Designing a minibinder against an actinomycete leucine rich repeat variant

Target sequence: MSTPADHLALASAEKDSTVLRRLAHSPYPFVWQALAANPHTPPSALLDLSAARDSSWNDNRLLRLLAEHPAADATVLRAVRDAVAEKLEEGERPFAAVLALADRPELEAETVRSLGNLAGPRLVYAACSPRD

Starting binder sequence: GEAALVRLLRRLIRKIEEYIERLRRFTGDEEAARRAAAGVRRKARKYASAPLASPEDAELIARDIFSDVLSAFKIESPDGSTSKSELFRELLAS

The predicted pose of the binder on its target:
């Protein structure tokens, strides 16, 4: 029987896209995050992960990792953008994900501007933080 | 054995509940404390049948439950740099 640690180890180290796609349906948010950090995770799994929901802490980290993922294509990035916009409209502050999306040339400038408008002045202060 | 790991997980959850009480007293935010407690109960049920083979399994589950507490009190990491693991590790040490 596979344990939480077994799922995490596979998500972190596995290269087989069939295994990685299956792991995207694991119930553990830390497995989702490991998949989003694994460069071998295929776009179909990334798309499934873009719809995964848990808590604001886990969701914001997941969306940032997906926005940074080297295999994220325009379809995945648009799904991440939509999820981030929803979070912003709900009053959450997924600013790391917004900044990651802004760096992606696969997204149109108008799309990036619309996210900046939703995030407003709070994004400017976050981006200019001394901790950056 | 698995019985010892279940006891470990119960101990970790109790520490998380004590942390919720400290946050409630510090912040005065009764609604956040209720949301946090509800999140702990929901995830304890969600993970009730998760197989445990080592302390790492219990700690992964507890750390995930702890994220619900941080979310409920809006302790967010705007740039992704705040370490949930560091906060959880301090909790375990107390």
């Amino acid at each position: 029987m596979s344990t939480p640690a077994d799922h995490l180890a596979l998500a972190s180290a596995e290269k087989d896209s069939t295994v990685l796609r299956r792991l995207a349906h694991s119930p553990y948010p830390f497995v989702w995050q490991a998949l989003a950090a694994n460069p071998h995770t295929p776009p179909s799994a990334l798309l499934d992960l873009s719809a995964a929901r848990d808590s604001s802490w886990n969701d914001n980290r997941l969306l940032r990792l997906l926005a940074e993922h080297p295999a994220a294509d325009a379809t995945v990035l648009r799904a991440v953008r939509d999820a981030v916009a929803e979070k912003l409209e709900e009053g959450e502050r997924p600013f790391a994900a917004v900044l990651a999306l802004a760096d992606r040339p696969e997204l149109e400038a108008e799309t990036v501007r619309s996210l900046g408008n939703l995030a407003g002045p709070r994004l400017v202060y976050a981006a200019c933080s001394p901790r950056d | 054995g698995e019985a010892a790991l279940v006891r470990l997980l119960r101990r970790l959850i109790r520490k998380i509940e004590e942390y919720i009480e400290r946050l409630r007293r510090f912040t005065g935010d009764e609604e956040a404390a209720r949301r946090a407690a509800a999140g702990v109960r929901r995830k304890a049920r969600k993970y009730a049948s998760a197989p445990l083979a080592s302390p790492e399994d219990a700690e992964l589950i507890a750390r995930d439950i702890f994220s619900d507490v941080l979310s409920a009190f809006k302790i967010e990491s705007p740039d992704g740099s705040t370490s949930k693991s560091e906060l959880f590790r301090e909790l375990l040490a107390s």

The site on this leucine rich repeat variant includes its N-terminal residues Met1 to Leu8, the stretch from Pro27 to Phe30, and the segment from Asp54 to Asn58, with Arg93 to Ala96 at the edge. The 94-residue binder faces it mainly with helices 2 and 3. All structures and binding effects here are computed, and none is measured. Each candidate mutates the binder and is compared with the parent, the best design so far.

1. Leu12, in binder helix 1, has no steady contact with the target. What does Leu12Tyr do? Predicted binding is essentially unchanged, and the starting design remains the parent. The tyrosine makes no lasting contact either, so its ring has nothing to add.

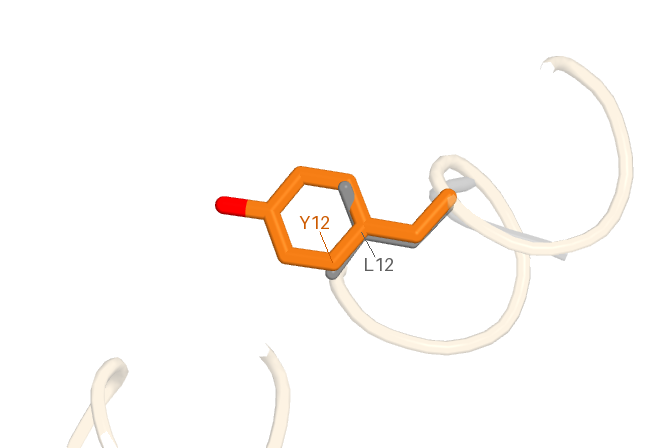
Leu12Tyr, with the old side chain in gray and the new in orange; target residues, blue in these close-ups, are too distant to appear. Each close-up shows one of several predicted models, with close polar atoms joined by dashes; the discussion ignores those that don't recur across predictions.

2. Pro78, in a binder loop, grazes target Ala96. How does Pro78Glu fare? It performs about like the parent in silico and is not kept. The glutamate finds no steady partner, and the faint proline contact seems dispensable.

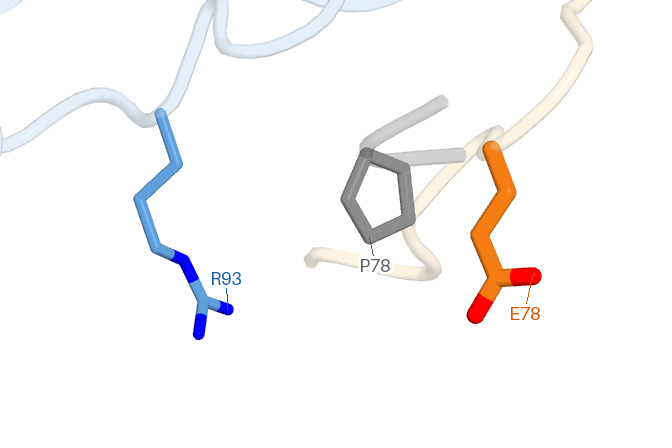
Pro78Glu, shown with target Arg93.

3. Glu56, in binder helix 3, rests against target Ala5. What follows from reversing its charge with Glu56Arg? The modelled interaction holds about level, so the parent stays. Arginine only brushes Ala5 and Leu8, and binder Ser67 loses its contact with target Trp57. With nonpolar target neighbors, the sign of this charge probably matters little.

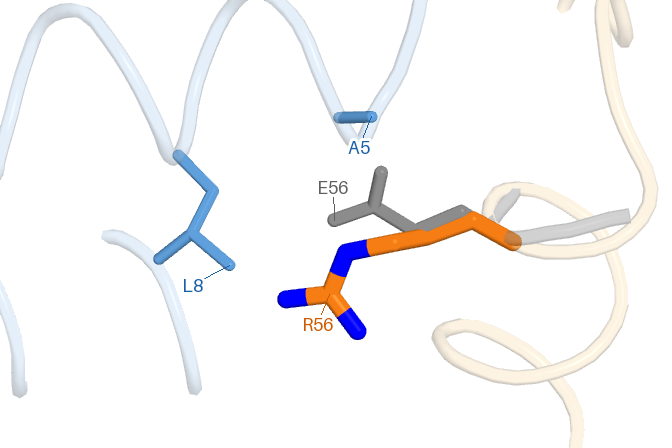
Glu56Arg, shown with target Ala5 and Leu8.

4. Binder loop residue Glu76 lightly touches target Trp57 and Arg93. Does shortening it with Glu76Asp matter? Predicted binding hardly moves, and the mutation is set aside. Aspartate still grazes Trp57 but no longer Arg93, a contact apparently too faint to be missed.

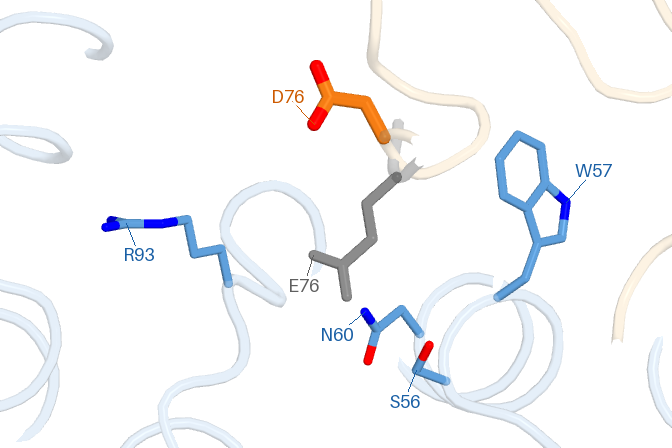
Glu76Asp, shown with target Ser56, Trp57 and Arg93.

5. Lys43, in binder helix 2, forms a salt bridge with target Asp54. What is the effect of Lys43Asn? It is predicted to impair binding severely and is rejected. The binder can no longer be placed reliably on the target. Short, neutral asparagine cannot replace the salt bridge, which may also offset the repulsion between Asp54 and binder Asp64 and Asp68.

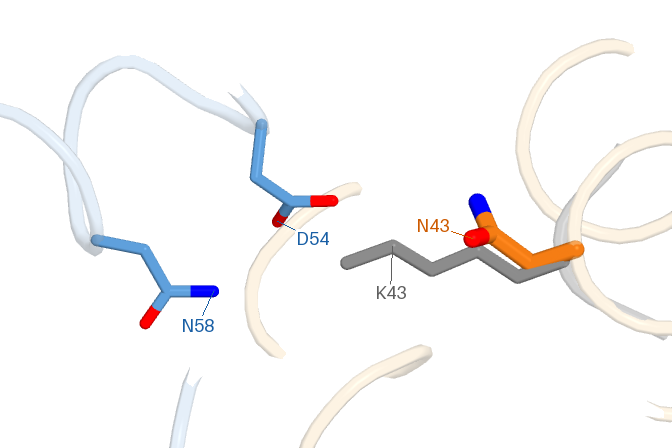
Lys43Asn, shown with target Asp54 and Asn58.

6. Ser71, in binder helix 3, hydrogen bonds to target Ser55 and Ser56 and to the backbone of Ser56 and Trp57. How does Ser71Leu compare? The modelled interaction gets weaker, so serine stays. Leucine lies against Ser56 and Trp57 without those bonds. Binder Lys46 gains a salt bridge to target Asp54, while binder Ser67 loses its hydrogen bond to target Asn58. Nonpolar contact seems a poor substitute for a hydroxyl here.

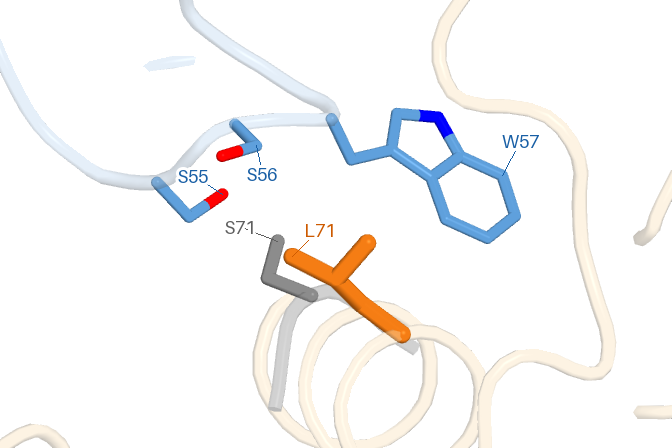
Ser71Leu, shown with target Ser55, Ser56 and Trp57.

7. Asp64, in binder helix 3, contacts target Pro29 and Phe30 and hydrogen bonds to Asn58, but lies near the like charge of Asp54. What happens with Asp64Tyr? The candidate badly underperforms in silico and is dropped. No trustworthy binding geometry emerges. The ring may be too bulky, or the bond to Asn58 may be worth more than relief from repulsion.

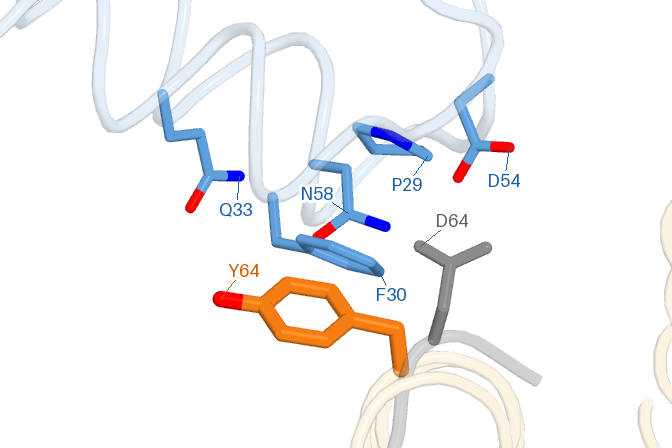
Asp64Tyr, shown with target Pro29, Phe30, Asp54 and Asn58.

8. What if the same aspartate, beside target Pro29, Phe30, Asp54 and Asn58, is removed by Asp64Gly? Predicted binding is far weaker, and Asp64 is retained. The binder's placement is again uncertain. Crowding cannot explain both results, so the aspartate's own fit and hydrogen bond probably matter, though glycine may also loosen the helix.

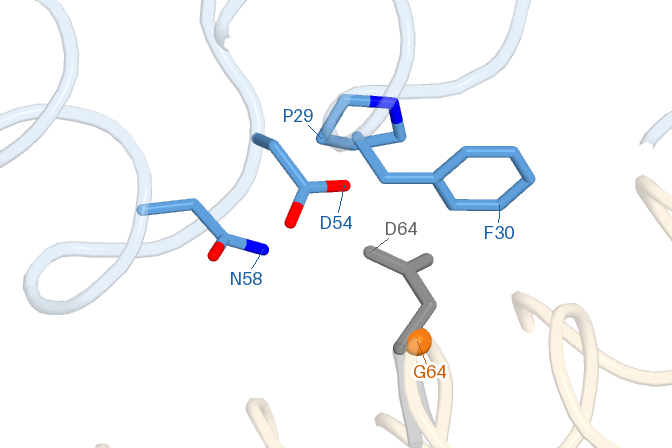
Asp64Gly, shown with target Pro29, Phe30, Asp54 and Asn58.

9. Ile61, in binder helix 3, sits against target Pro4. Where does Ile61Asn lead? It is predicted to destabilize the complex greatly and is discarded. No dependable arrangement of the chains remains. A polar amide is likely a poor partner for the nonpolar proline ring.

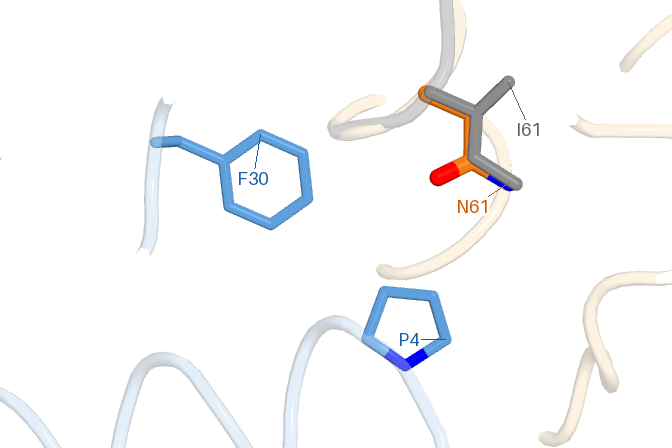
Ile61Asn, shown with target Pro4 and Phe30.

10. Binder Pro78 has only its glancing contact with target Ala96. What does Pro78Val change? Predicted binding stays much the same, as does the parent. Valine, like glutamate, makes no steady contact, suggesting that this position contributes little in this parent.

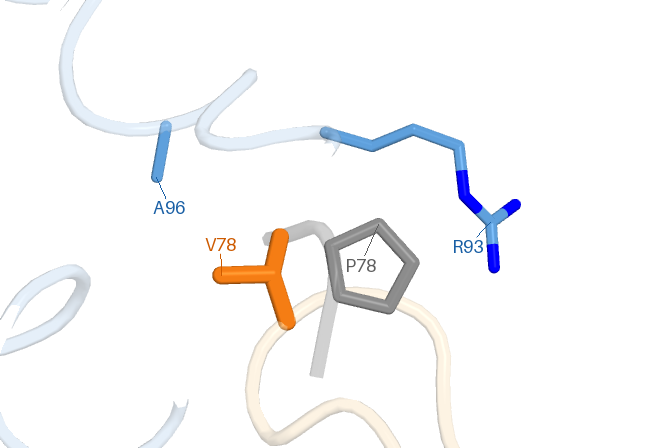
Pro78Val, shown with target Arg93 and Ala96.

11. Leu60, in binder helix 3, nestles among target Pro4, Ala5, Leu8 and Phe30. How does Leu60Gln perform? The modelled interaction gets much weaker, and leucine stays. The model cannot settle on a bound position. Glutamine is similar in size, so the likely problem is polarity within a hydrophobic patch.

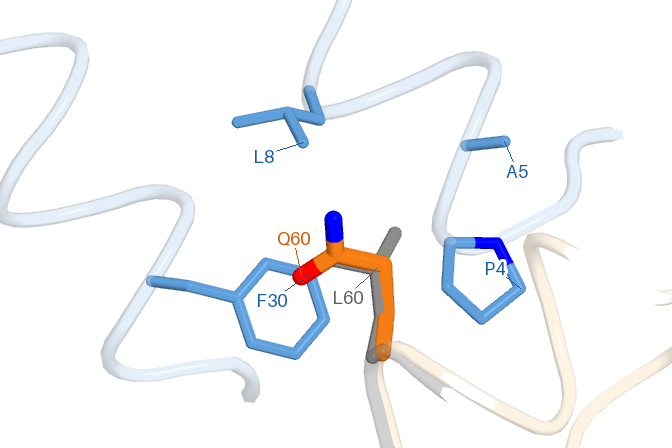
Leu60Gln, shown with target Pro4, Ala5, Leu8 and Phe30.

12. Ser67, in binder helix 3, touches target Trp57 and hydrogen bonds to Asn58. What comes of Ser67Asn? It roughly matches the parent in silico and is not adopted. Asparagine preserves both interactions, so either small polar side chain appears to serve.

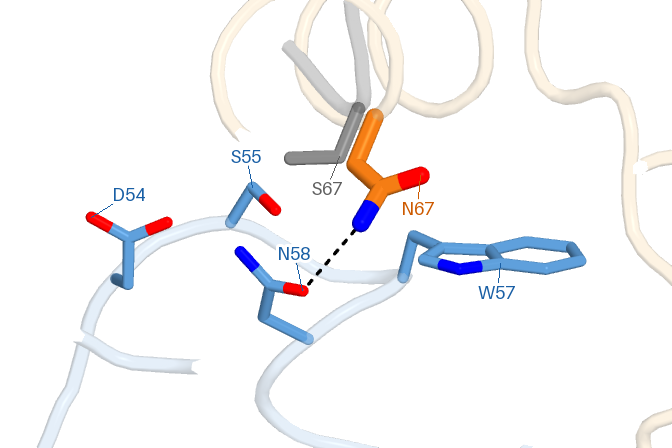
Ser67Asn, shown with target Ser55, Trp57 and Asn58.

13. Binder loop residue Ala50 just reaches target Pro4 and Tyr28. What does Ala50Trp do? Predicted binding is much weaker, so the parent is unchanged. The complex has no convincing modelled arrangement. The gap probably cannot hold an indole ring: light contact need not mean spare room.

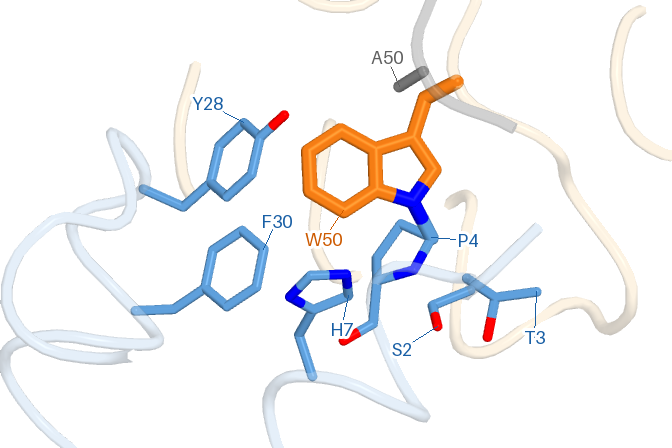
Ala50Trp, shown with target Thr3, Pro4, Tyr28 and Phe30.

14. Arg25, in binder helix 1, makes no lasting target contact. What is the effect of Arg25Glu? It outperforms the parent in silico by a wide margin and becomes the new parent. Glutamate makes no steady contact either, so the contacts do not explain the gain. A better charge balance within the arginine-rich binder is one possibility.

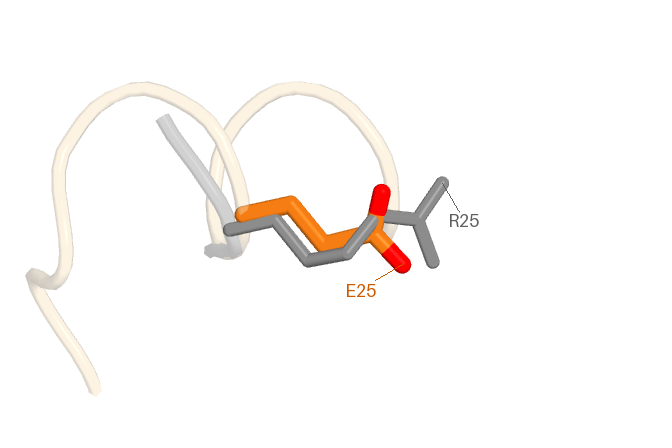
Arg25Glu, with no target residue near enough to be drawn.

15. Asp57, in binder helix 3, lies against target Thr3 and Pro4 and hydrogen bonds to Thr3 and the Ala5 backbone. How does Asp57Tyr fare? It is predicted to impair binding sharply and is not kept. The binder's position becomes unreliable. Aspartate seems to cap the start of the target's first helix, a role poorly suited to bulky tyrosine.

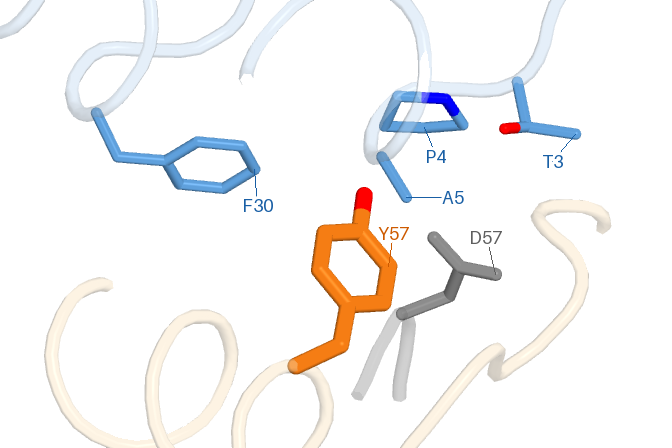
Asp57Tyr, shown with target Thr3, Pro4 and Ala5.

16. Asp68, in binder helix 3, sits near the like charge of target Asp54. What follows from Asp68Gly? The candidate underperforms in silico and is rejected. Glycine removes the repulsion and merely skims target Ser55. Its low helix propensity may outweigh any electrostatic benefit.

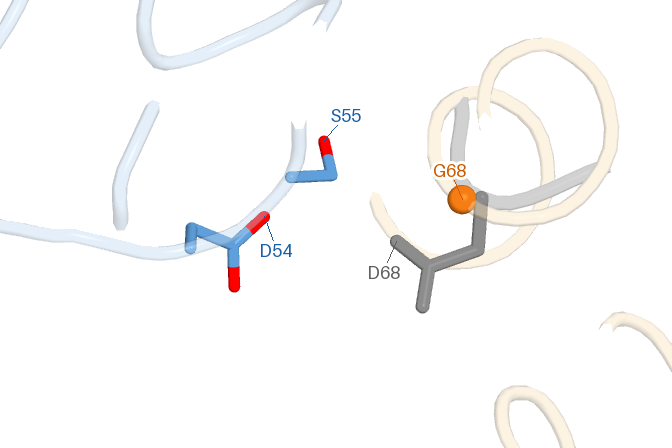
Asp68Gly, shown with target Asp54 and Ser55.

17. Lys84, in binder helix 4, leans on target Trp57. How does Lys84Leu compare? The modelled interaction gets stronger, and the mutation joins Arg25Glu in the parent. Leucine keeps the Trp57 contact, and binder Ser67 gains a hydrogen bond to target Ser55. An uncharged hydrocarbon side chain probably suits the indole better here.

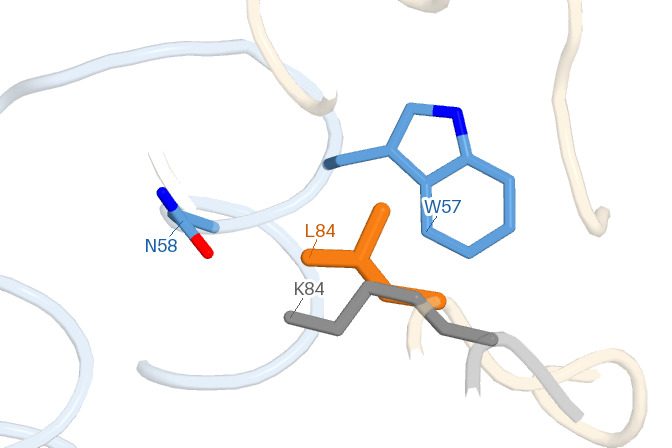
Lys84Leu, shown with target Trp57 and Asn58.

18. Leu70, in binder helix 3, also lies against target Trp57. What happens with Leu70Gly? It is predicted to destabilize the complex, so leucine stays. Glycine has no steady target contact, and binder Ser67 loses its bond to target Ser55. Less cover for the tryptophan and a more flexible helix may both contribute.

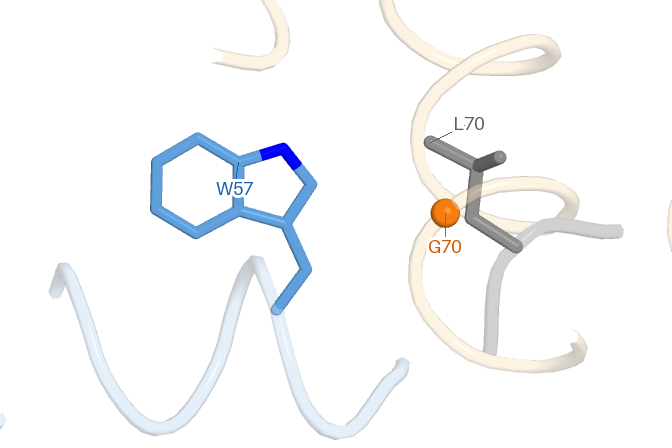
Leu70Gly, shown with target Trp57.

19. Ala38, in binder helix 2, has no steady target partner. What does Ala38Glu bring? It is predicted to improve binding and is carried forward. The glutamate itself has no steady contact, but binder Glu76 now hydrogen bonds to the backbone of target Arg93, while binder Pro78 meets Arg93 and forms a backbone hydrogen bond with target Phe95. The effect appears indirect, and its route is unclear.

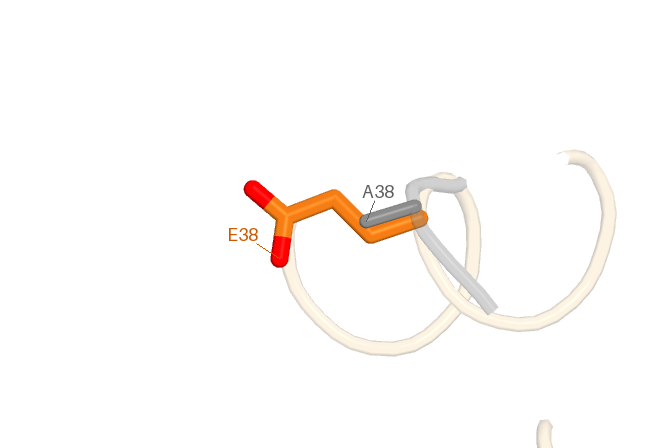
Ala38Glu, with no target residue close enough to appear.

The best design is Arg25Glu + Ala38Glu + Lys84Leu. Its predicted binding is far stronger than that of the starting design, and its interface is modelled with confidence.

Final binder sequence: GEAALVRLLRRLIRKIEEYIERLREFTGDEEAARRAAEGVRRKARKYASAPLASPEDAELIARDIFSDVLSAFKIESPDGSTSLSELFRELLAS

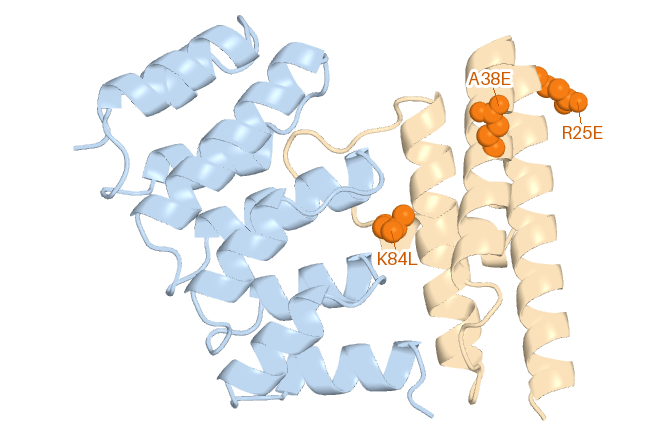
The final complex, with the target in pale blue, the binder in pale orange and the mutated side chains as orange spheres.

For this target, the predictions favor hydrophobic side chains in two places: binder Leu60 and Ile61 on the patch around target Pro4, and binder Leu70 and Leu84 against target Trp57. They also favor specific polar partners: binder Lys43 for target Asp54, Asp57 for target Thr3 and the Ala5 backbone, Asp64 for target Asn58, and Ser71 for target Ser56 and the neighboring backbone. Binder position 67 accepts serine or asparagine.

Away from the interface, the predictions favor glutamate at binder positions 25 and 38, for uncertain reasons. Positions 12, 56, 76 and 78 tolerate the mutations tried, although 76 and 78 are varied only before their loop engages target Arg93 and Phe95 more closely. The models argue against polar amides at binder positions 60 and 61, large rings at 50, 57 and 64, loss of the positive charge at 43 or the hydroxyl at 71, and glycine at 64, 68 or 70 in helix 3.